Step by step through an antibody Fv against a Nocardiopsis stress response protein

The target is an Asp23/Gls24 family envelope stress response protein from Nocardiopsis, and the sequence shown may be only one domain of it. The binder is an antibody Fv, a heavy-chain and a light-chain variable domain. Every structure and every binding outcome described here was computed; none was measured in a laboratory.

Target sequence: MTGLGHAVARDPGGRTDIPPRVVERVAVQALREVPEAGPARSRVVRAWMSGDNVRLRLRITVRYRRSVTGVADRVRSHVRERVEWATGGRVHHVDIEIAELVR

Starting design: VH: QVQLQQSGAELVKPGASVKLSCKASGYTFTSHYMNWVRQRPEQGLEWIGWIRPSTGRTQYNEKFKGKATLTTDTSSSTAYMQLSRLTSEDSAVYFCARFKQGGLLDYWGQGTLVTVSA VL: DIVMTQSPATLSVTPGDRVSLSCRASQSIIKFLHWYQQKSHESPRLLIKYASQLASGIPSRFSGSGSGSDFTLSINSVEPEDVGVYYCQNSDWSAITFGAGTKLELK

In silico complex, binder last:
């Protein structure tokens, strides 16, 4: 079991206040706010927190006949902003998987 | 320790503008958002807006768009709020308050009284 | 636009009483609900963060509970120094909203 390094202290004002499941709920809410994007059917979001750093993985849908890259960029940008606002940390990485194109 | 020192009381005429200041000390100014809150006489707290000093990004309560303008000077660790086109309805105490995360206003300035009268 | 409704508007108490102050959001919110105390002629002070976590330096007689849209601040044995106005605050990155406050006063 190598590479399991999630036990990292955040700055004193933030870490004990927001568990990963709340971060995931913030991220899902932020995803629903992006036009032409939506949550996938399952495994929509996962968050990892290490010190001040947050990493996100999202599985999303994109409306048919839209730029997948453009929608994904807007999702990444908006979700990062909302999660950084909520946690006081830095979102270094938002991995986006396009699970489905929808009408 | 953390301190937010606000500028002194203002007495101004209707139609004028005023610029209030909030000087931060005891922490890294750019690590926190700065908020402004209004409290009119015998009334509750009204959020005006926040600014992220590291980026200059702002968010305003719809009521205060066009009324309040938030800026910062990171070299002096000071946040500013300009209030324009003042009326008697703007007479109030104005607080600055910081948060790092989740809108949690953990430290507040002492408040600045603004009185608008003819 | 989330409305925060606090009740009662005023609560008259005797030292030692157990009291509860209500805060209701007009729609379900995540736990970004905070409580503040404002004493006469002072700035607000943070009491409870994230619905239920006691802020640093706050006496243990204060507690918070709730999630979703219904939240409660409790004082299990009121002290004379607890007189003041108590505000709940919902926060969202696009808007921060305060309740109208509950005034706690001695009989």
């Amino acid at each position: 079991m190598t590479g399991l390094g999630h036990a990292v202290a955040r700055d004193p004002g933030g870490r004990t206040d927001i568990p990963p499941r709340v971060v995931e709920r913030v991220a899902v809410q932020a995803l629903r706010e992006v036009p032409e994007a939506g949550p996938a059917r399952s495994r929509v979001v996962r968050a990892w927190m290490s010190g001040d750093n947050v990493r996100l993985r999202l599985r999303i849908t994109v409306r048919y006949r839209r730029s997948v890259t453009g929608v994904a960029d807007r999702v990444r940008s908006h979700v990062r902003e909302r999660v950084e606002w909520a946690t006081g940390g830095r979102v270094h990485h938002v991995d986006i998987e396009i699970a489905e194109l929808v009408r | 320790q953390v301190q937010l020192q606000q500028s002194g009381a203002e007495l101004v005429k209707p139609g004028a503008s005023v610029k209030l200041s909030c000087k931060a000390s005891g922490y890294t100014f750019t690590s926190h958002y700065m908020n402004w809150v209004r409290q009119r006489p015998e009334q509750g707290l009204e959020w005006i807006g926040w600014i992220r000093p590291s980026t200059g990004r702002t968010q305003y309560n719809e009521k205060f768009k066009g009324k309040a303008t938030l800026t910062t000077d990171t070299s002096s660790s000071t946040a500013y709020m300009q209030l324009s086109r003042l009326t008697s309805e703007d007479s109030a105490v104005y607080f600055c308050a910081r948060f790092k995360q989740g809108g949690l206003l953990d430290y507040w300035g002492q408040g600045t009284l603004v009185t608008v009268s003819a | 636009d989330i409305v925060m409704t606090q009740s009662p508007a005023t609560l008259s108490v005797t030292p030692g009483d157990r009291v509860s102050l209500s805060c209701r959001a007009s729609q379900s919110i995540i736990k970004f609900l905070h409580w503040y105390q404002q004493k006469s002629h002072e700035s607000p002070r943070l009491l409870i963060k994230y619905a239920s976590q006691l802020a640093s330096g706050i006496p243990s007689r204060f507690s918070g509970s709730g999630s979703g849209s219904d939240f409660t601040l409790s004082i299990n044995s009121v002290e004379p120094e607890d007189v003041g106005v108590y505000y709940c605050q919902n926060s969202d990155w696009s808007a921060i909203t305060f309740g109208a406050g509950t005034k706690l006063e001695l009989k």

Residues are numbered sequentially along each chain, not by an antibody scheme. The starting design sat on two helical stretches of the target, one containing Arg25 and Val26, the other running from Glu81 to Thr87, along with the loop at Asp17 and Ile18. Target Trp85 was the centerpiece. Heavy-chain Tyr33, Trp50 and Phe99 and light-chain Ser91 and Trp93 all packed against it. Around it lay charge: heavy-chain Arg52 and Arg57 paired with target Glu84 and Glu81, and light-chain Asp92 with target Arg82. Light-chain Ile30 and Phe32 covered the greasy patch around Val26. Each step below edited the template, meaning the best design so far by prediction.

1. The first step combined heavy-chain Lys100Glu, in CDR-H3, with light-chain Phe32Ile, in CDR-L1. Predicted binding was essentially unchanged, and the template stayed. Lys100 had packed on target Gly88; Glu100 instead packed on Gly14 and hydrogen-bonded to the backbone of Arg15. Phe32 had covered target Ile18, Val26 and Ala86, whereas Ile32 reached only Val22. The pose shifted, and heavy-chain Arg52 lost its salt bridge with target Glu84. Gains and losses may have roughly cancelled.

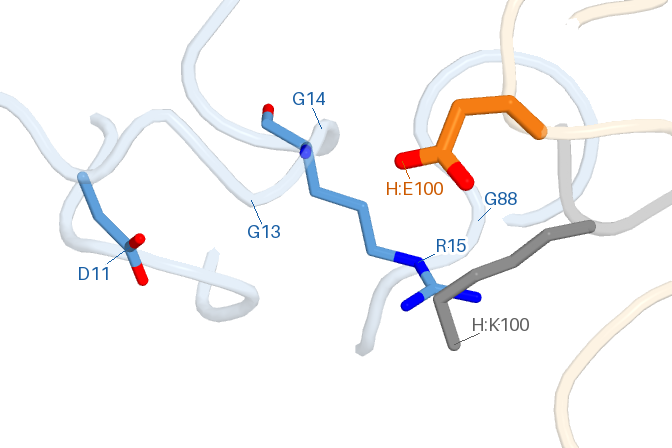
Heavy-chain Lys100Glu, with the old side chain gray, the new one orange and target residues, including Gly14, Arg15 and Gly88, blue. The close-ups each come from a single predicted structure, whose polar contacts are dashed; the text goes by what most predictions agree on, which may be fewer bonds.

2. Next came heavy-chain Gly103Leu, in CDR-H3, and light-chain Ile30Gly, in CDR-L1. The pair ranked far lower, so the template was kept. Gly103 had only grazed target Trp85, while Ile30 had packed on Arg25 and Val26. The variant gave no trustworthy pose, so its new contacts are unknown. Glycine has no side chain to replace isoleucine's packing, a likely cost, but the added bulk of Leu103 may be equally to blame.

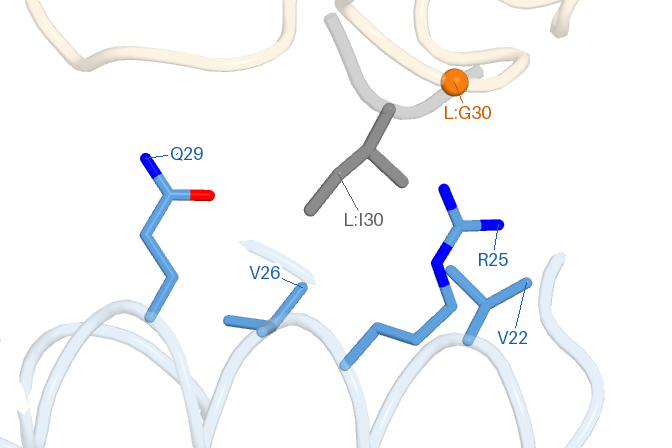
Light-chain Ile30Gly, laid onto the earlier design's pose, near target Val22, Arg25, Val26 and Gln29.

3. Heavy-chain Arg52Asn, in CDR-H2, was paired with light-chain Phe32Tyr. The predicted effect was strongly negative, and neither edit was carried forward. Arg52 had formed a salt bridge with target Glu84, which a neutral asparagine cannot do. Phe32 had packed on Ile18, Val26 and Ala86, where tyrosine would bring a polar hydroxyl to a mostly greasy patch. Either could have contributed; the variant could not be placed reliably, so the two remain unseparated.

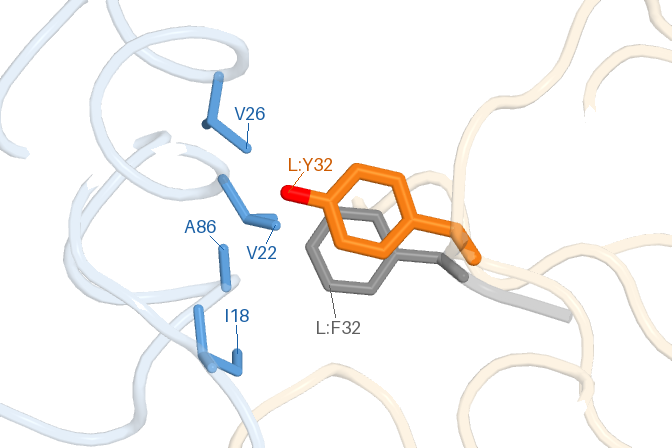
Light-chain Phe32Tyr, laid onto the earlier design's pose, near target Ile18, Val22, Val26 and Ala86.

4. Light-chain Lys31Leu, in CDR-L1, was made alone. It was superior by the score and became the new template. Lys31 had held no lasting contact with the target; Leu31 packed on Val22. A greasy side chain probably suits this helix face better than a charged one. The pose also shifted, bringing light-chain Phe32 onto target Trp85 and off Ile18.

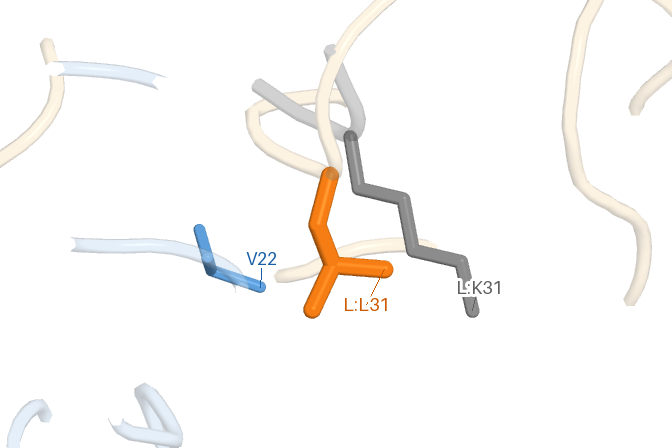
Light-chain Lys31Leu beside target Val22.

5. Three edits came together: heavy-chain Ser31Arg in CDR-H1, heavy-chain Gly102Leu in CDR-H3, and light-chain Trp93Phe in CDR-L3. Predicted binding improved again, and all three entered the template. Ser31 had been idle, but Arg31 formed a salt bridge with target Asp52 and packed on Arg10, despite lying near the like charge of Arg15. Leu102 added packing on Ile18 and Ala86 while keeping a backbone pairing with Ala86. Phe93 gave up most of the contact Trp93 had made with Glu81, Arg82 and Trp85. The new salt bridge and greasy packing plausibly helped, though the step cannot divide the credit.

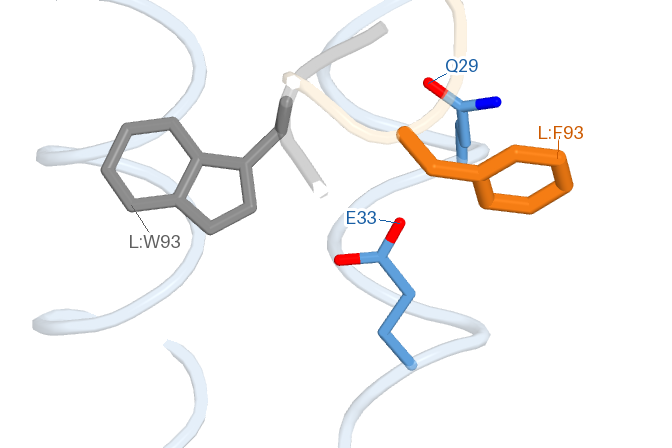
Light-chain Trp93Phe, with the old binder laid onto the new pose, near target Gln29 and Glu33.

6. Heavy-chain Gln59Glu, in CDR-H2, and heavy-chain Gln101Leu, in CDR-H3, were tried together. They were expected to hurt badly, and the template stood. Gln59 had hydrogen-bonded to target Arg82, which Glu59 merely brushed. Gln101 had hydrogen-bonded through its side chain to the backbones of Thr16 and Thr87; Leu101 packed on Thr16 and Ile18 instead. Leucine has no polar group to replace those bonds, a probable part of the loss.

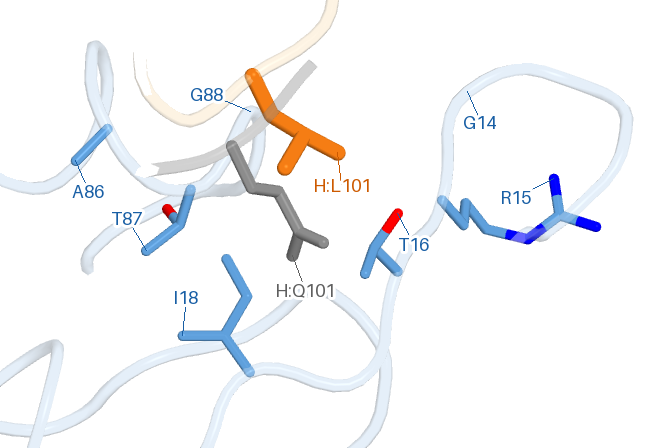
Heavy-chain Gln101Leu near target Thr16, Ile18 and Thr87.

7. Light-chain Ser91Met, in CDR-L3, was a single edit. It ranked far lower and was dropped. Ser91 had packed on target Trp85; Met91 touched both Trp85 and Ala86, yet the pose moved and heavy-chain His32 and Arg98 lost hydrogen bonds to Asp11 and Pro12. The larger side chain may simply be too bulky for this spot.

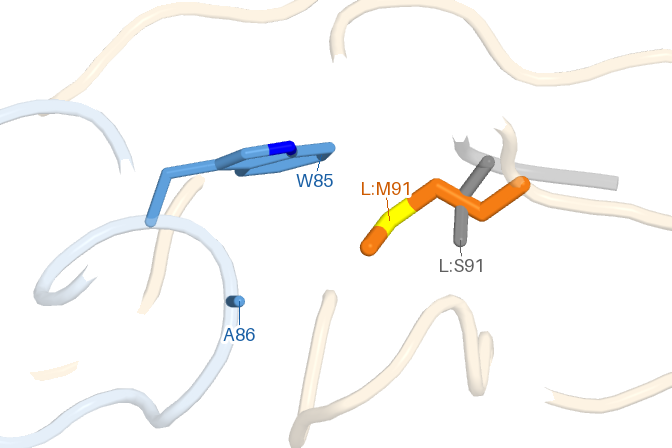
Light-chain Ser91Met beside target Trp85 and Ala86.

8. Heavy-chain Leu102Ile changed only the shape of a greasy side chain in CDR-H3. Predicted binding was nonetheless much reduced, and Leu102 stayed in the template. Ile102 kept its packing on target Ile18 and the backbone pairing with Ala86 but lost side-chain packing on Ala86. Isoleucine's branch close to the backbone may fit less well, though so small a change in contacts hardly accounts for so large a drop.

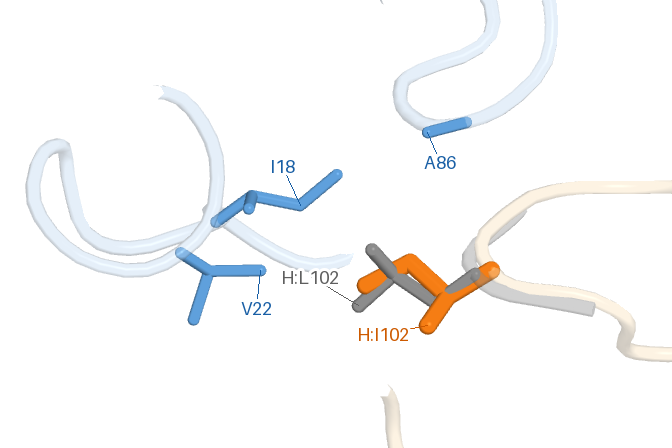
Heavy-chain Leu102Ile near target Ile18, Val22 and Ala86.

9. Heavy-chain Gly26Ser, in CDR-H1, joined light-chain Ser91Leu. By the score the result was far inferior, and the template was unchanged. Gly26 had scarcely met target Pro12, and Ser26 met nothing consistently. Leu91, like methionine before it, packed on Trp85 and Ala86. Meanwhile light-chain Leu31 lost its packing on Trp85, and heavy-chain Gln101 its hydrogen bond to Thr87. Bulk at light-chain position 91 is again a reasonable suspect, although Gly26Ser was not tested alone.

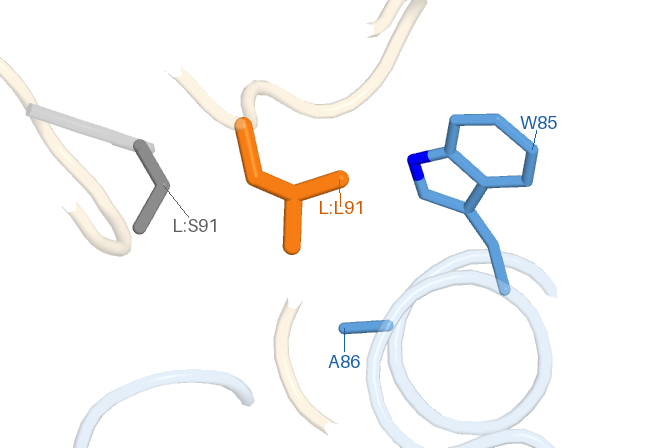
Light-chain Ser91Leu beside target Trp85 and Ala86.

10. This step made three heavy-chain edits, Arg31Asp, Gln101Asn and Leu102Gly. The combination ranked lower, and the template remained. Asp31 lost the salt bridge with target Asp52, as expected when positive charge becomes negative. Asn101 packed on Thr87 but made none of glutamine's hydrogen bonds. Gly102 paired through its backbone with Trp85 and Ala86 but gave up leucine's packing. Which loss mattered most is unresolved.

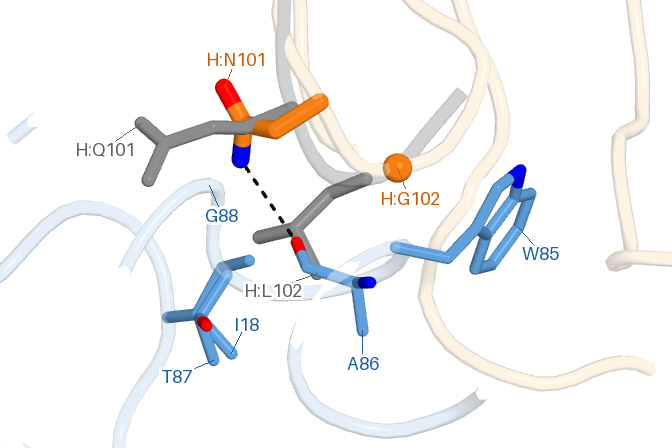
Heavy-chain Gln101Asn and Leu102Gly, with the old binder laid onto the new pose, near target Ile18, Trp85, Ala86 and Thr87.

11. Heavy-chain Leu102Gly returned, now with light-chain Leu31Ile. The predicted effect was sharply negative, so both leucines were retained. Gly102 kept only a backbone pairing with target Trp85, and Ile31 packed on Val22 rather than on Val26 and Trp85. The pose shifted, costing heavy-chain Arg31 its salt bridge with Asp52. Lost greasy packing at position 102 is a likely contributor, with Leu31Ile a possible second.

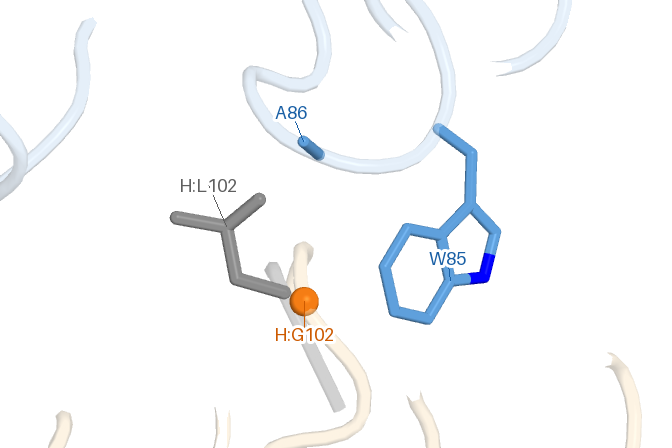
Heavy-chain Leu102Gly, with the old binder laid onto the new pose, near target Trp85 and Ala86.

12. Heavy-chain Arg98Tyr, in CDR-H3, was combined with light-chain Ile30Asn and light-chain Ser94Arg, in CDR-L3. Far poorer binding was predicted, and nothing was carried forward. Arg98 had hydrogen-bonded to the backbone of target Pro12. Ile30 had packed on Gln29 and used its own backbone to hydrogen-bond with Arg25; Ser94 had no stable partner. No dependable pose emerged, so the contacts cannot explain the fall or assign it.

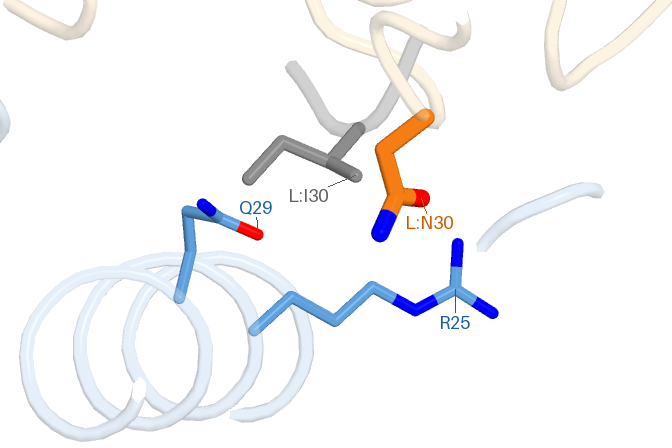
Light-chain Ile30Asn near target Arg25 and Gln29.

13. Heavy-chain Arg98Met tested that position by itself. It was expected to hurt, and by a wide margin, so Arg98 stayed. Met98 made no lasting contact, and the hydrogen bond to target Pro12 vanished, as did those of heavy-chain His32 to Asp11 and Lys100 to Gly13. Methionine cannot supply arginine's charge or hydrogen bonding, which probably matters here.

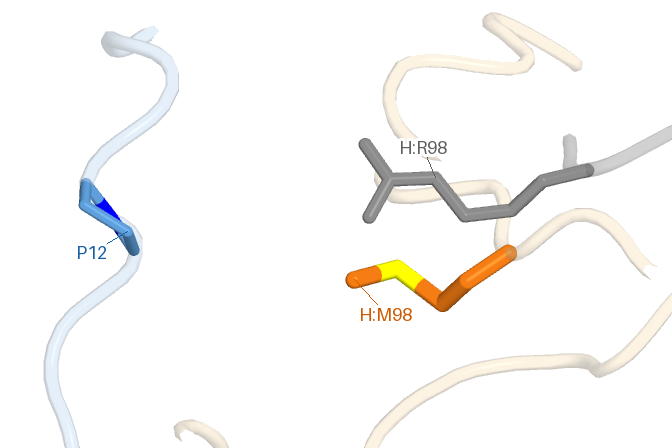
Heavy-chain Arg98Met near target Pro12.

14. Heavy-chain Ser54Lys, in CDR-H2, accompanied heavy-chain Phe99Gln, in CDR-H3. The predicted effect was positive, and the pair became the new template. Lys54 only skimmed target Arg90. Gln99 still packed on Trp85 and added a side-chain hydrogen bond to its backbone, a plausible source of the gain, though Ser54Lys was not separated from it. Arg98 lost its hydrogen bond to Pro12 here, so that contact alone cannot be what makes the arginine valuable.

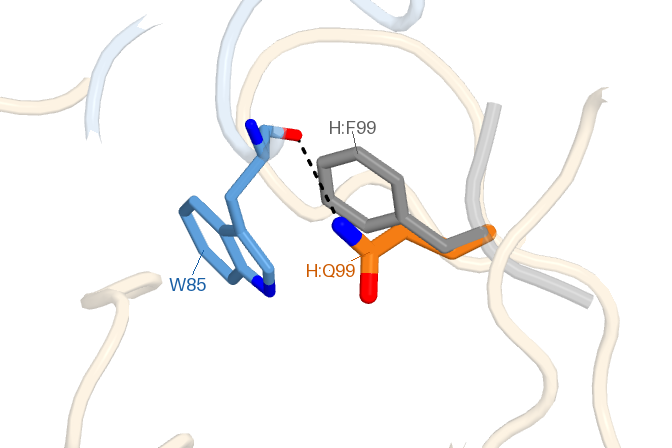
Heavy-chain Phe99Gln beside target Trp85.

15. Light-chain Ser91Met was repeated alone on this new template. Once more it ranked far lower, and serine was kept. Ser91 now only lightly touched target Trp85, while Met91 packed on Trp85 and Ala86. The pose shifted, and heavy-chain Leu102 lost its packing on Val22. Extra local contact again came with a worse prediction, consistent with excess bulk.

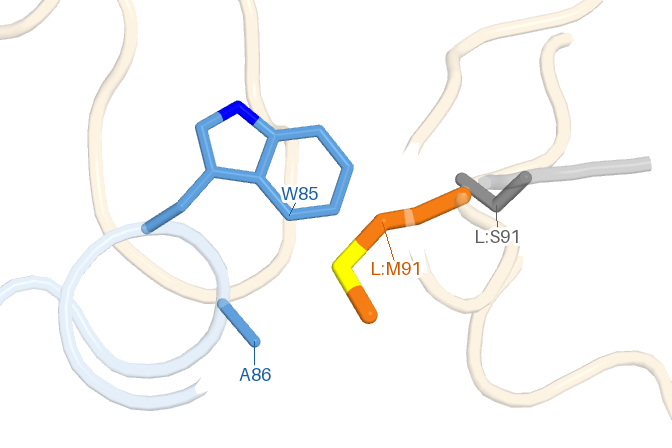
Light-chain Ser91Met, on the newer template, beside target Trp85 and Ala86.

16. Heavy-chain His32Asn, in CDR-H1, light-chain Phe32Val and light-chain Ser91Met followed. Predicted binding was greatly reduced, and the template held. Asn32 lost the hydrogen bond to target Asp11, and Val32, smaller than phenylalanine, lost its packing on Val22. Since Ser91Met was just as damaging in kind when alone, the other two edits cannot be judged.

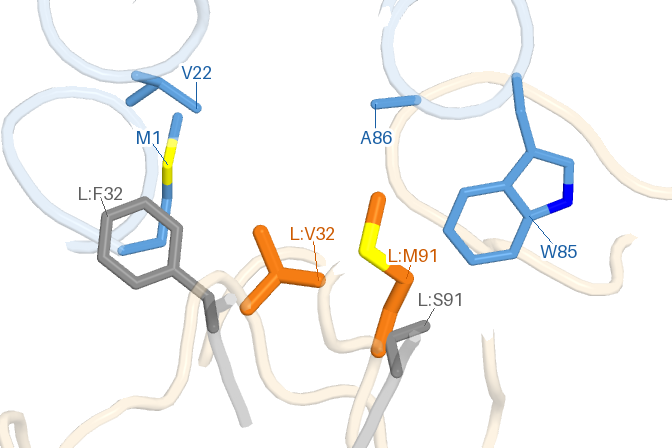
Light-chain Ser91Met and Phe32Val near target Met1, Val22, Trp85 and Ala86.

17. Light-chain Ile29Glu, in CDR-L1, was paired with light-chain Ser91Met. The outcome was far inferior by the score, and neither edit was adopted. Ile29 had lacked a steady target contact, and Glu29 barely reached Arg25. Met91 packed on Trp85 and Ala86 as before, while light-chain Phe93 lost its packing on Glu81 and Trp85. Methionine 91 is a sufficient suspect, leaving Ile29Glu unresolved.

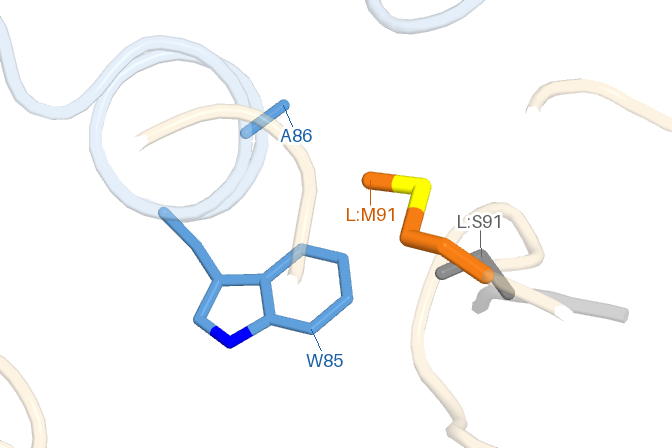
Light-chain Ser91Met, in the variant with Ile29Glu, beside target Trp85 and Ala86.

18. Light-chain Ala55Gly, in CDR-L2, was made alone. Predicted binding did not change appreciably, and the template stayed. Neither residue had a stable contact with the target, which fits a small edit away from the interface.

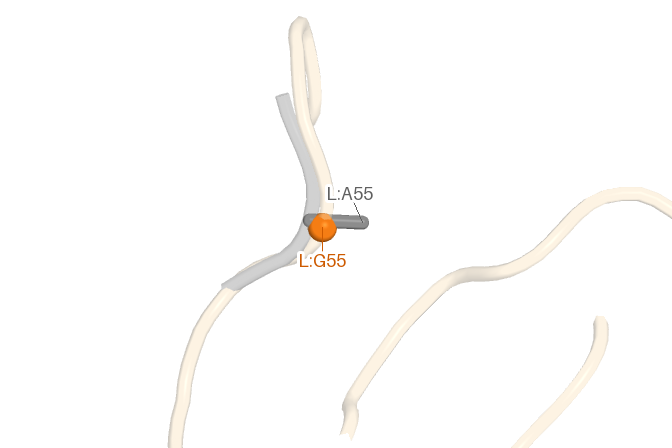
Light-chain Ala55Gly, with the old binder laid onto the new pose and no target residue close enough to draw.

The overall best was therefore the design from step 14, predicted to bind far better than the start. It carries heavy-chain Ser31Arg, Ser54Lys, Phe99Gln and Gly102Leu, and light-chain Lys31Leu and Trp93Phe.

Final design: VH: QVQLQQSGAELVKPGASVKLSCKASGYTFTRHYMNWVRQRPEQGLEWIGWIRPKTGRTQYNEKFKGKATLTTDTSSSTAYMQLSRLTSEDSAVYFCARQKQLGLLDYWGQGTLVTVSA VL: DIVMTQSPATLSVTPGDRVSLSCRASQSIILFLHWYQQKSHESPRLLIKYASQLASGIPSRFSGSGSGSDFTLSINSVEPEDVGVYYCQNSDFSAITFGAGTKLELK

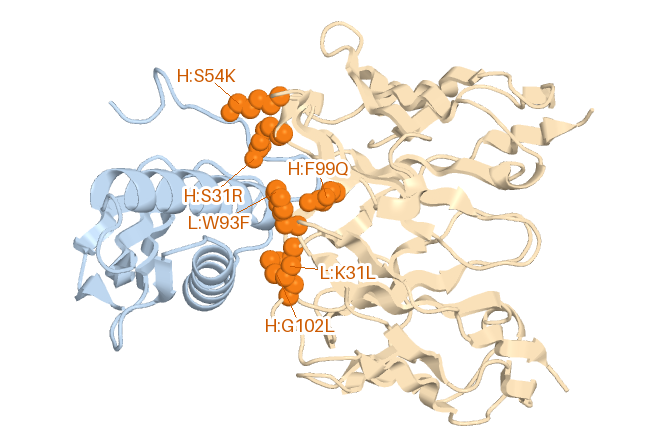
The whole final complex, with the target pale blue, the binder pale orange and the side chains that differ from the start shown as orange spheres.

What this target appears to want is a firm hold on Trp85 with greasy and charged contacts around it. The predictions favor keeping aromatic heavy-chain Tyr33 and Trp50 on Trp85, with a glutamine at heavy-chain 99 that can both pack and hydrogen-bond. At heavy-chain 102 they favor leucine: isoleucine alone fared far worse, and glycine did poorly in both combinations. Light-chain 31 favors a greasy leucine over lysine, while light-chain Ile30 and Phe32 look worth keeping, though their replacements were tested only alongside other edits.

Arginines at heavy-chain 52, 57 and 31 suit the acidic Glu84, Glu81 and Asp52, although the evidence from edits is shared with other changes or, for Arg57, absent. Heavy-chain Arg98 has firmer support, because methionine alone was costly. Gln101 offers polar contacts that leucine and asparagine did not reproduce, again in mixed steps. The clearest warning concerns light-chain 91: the predictions favor small serine, and methionine was heavily penalized on two templates despite touching more of the target. More contact at one position is no gain if the rest of the interface pays for it.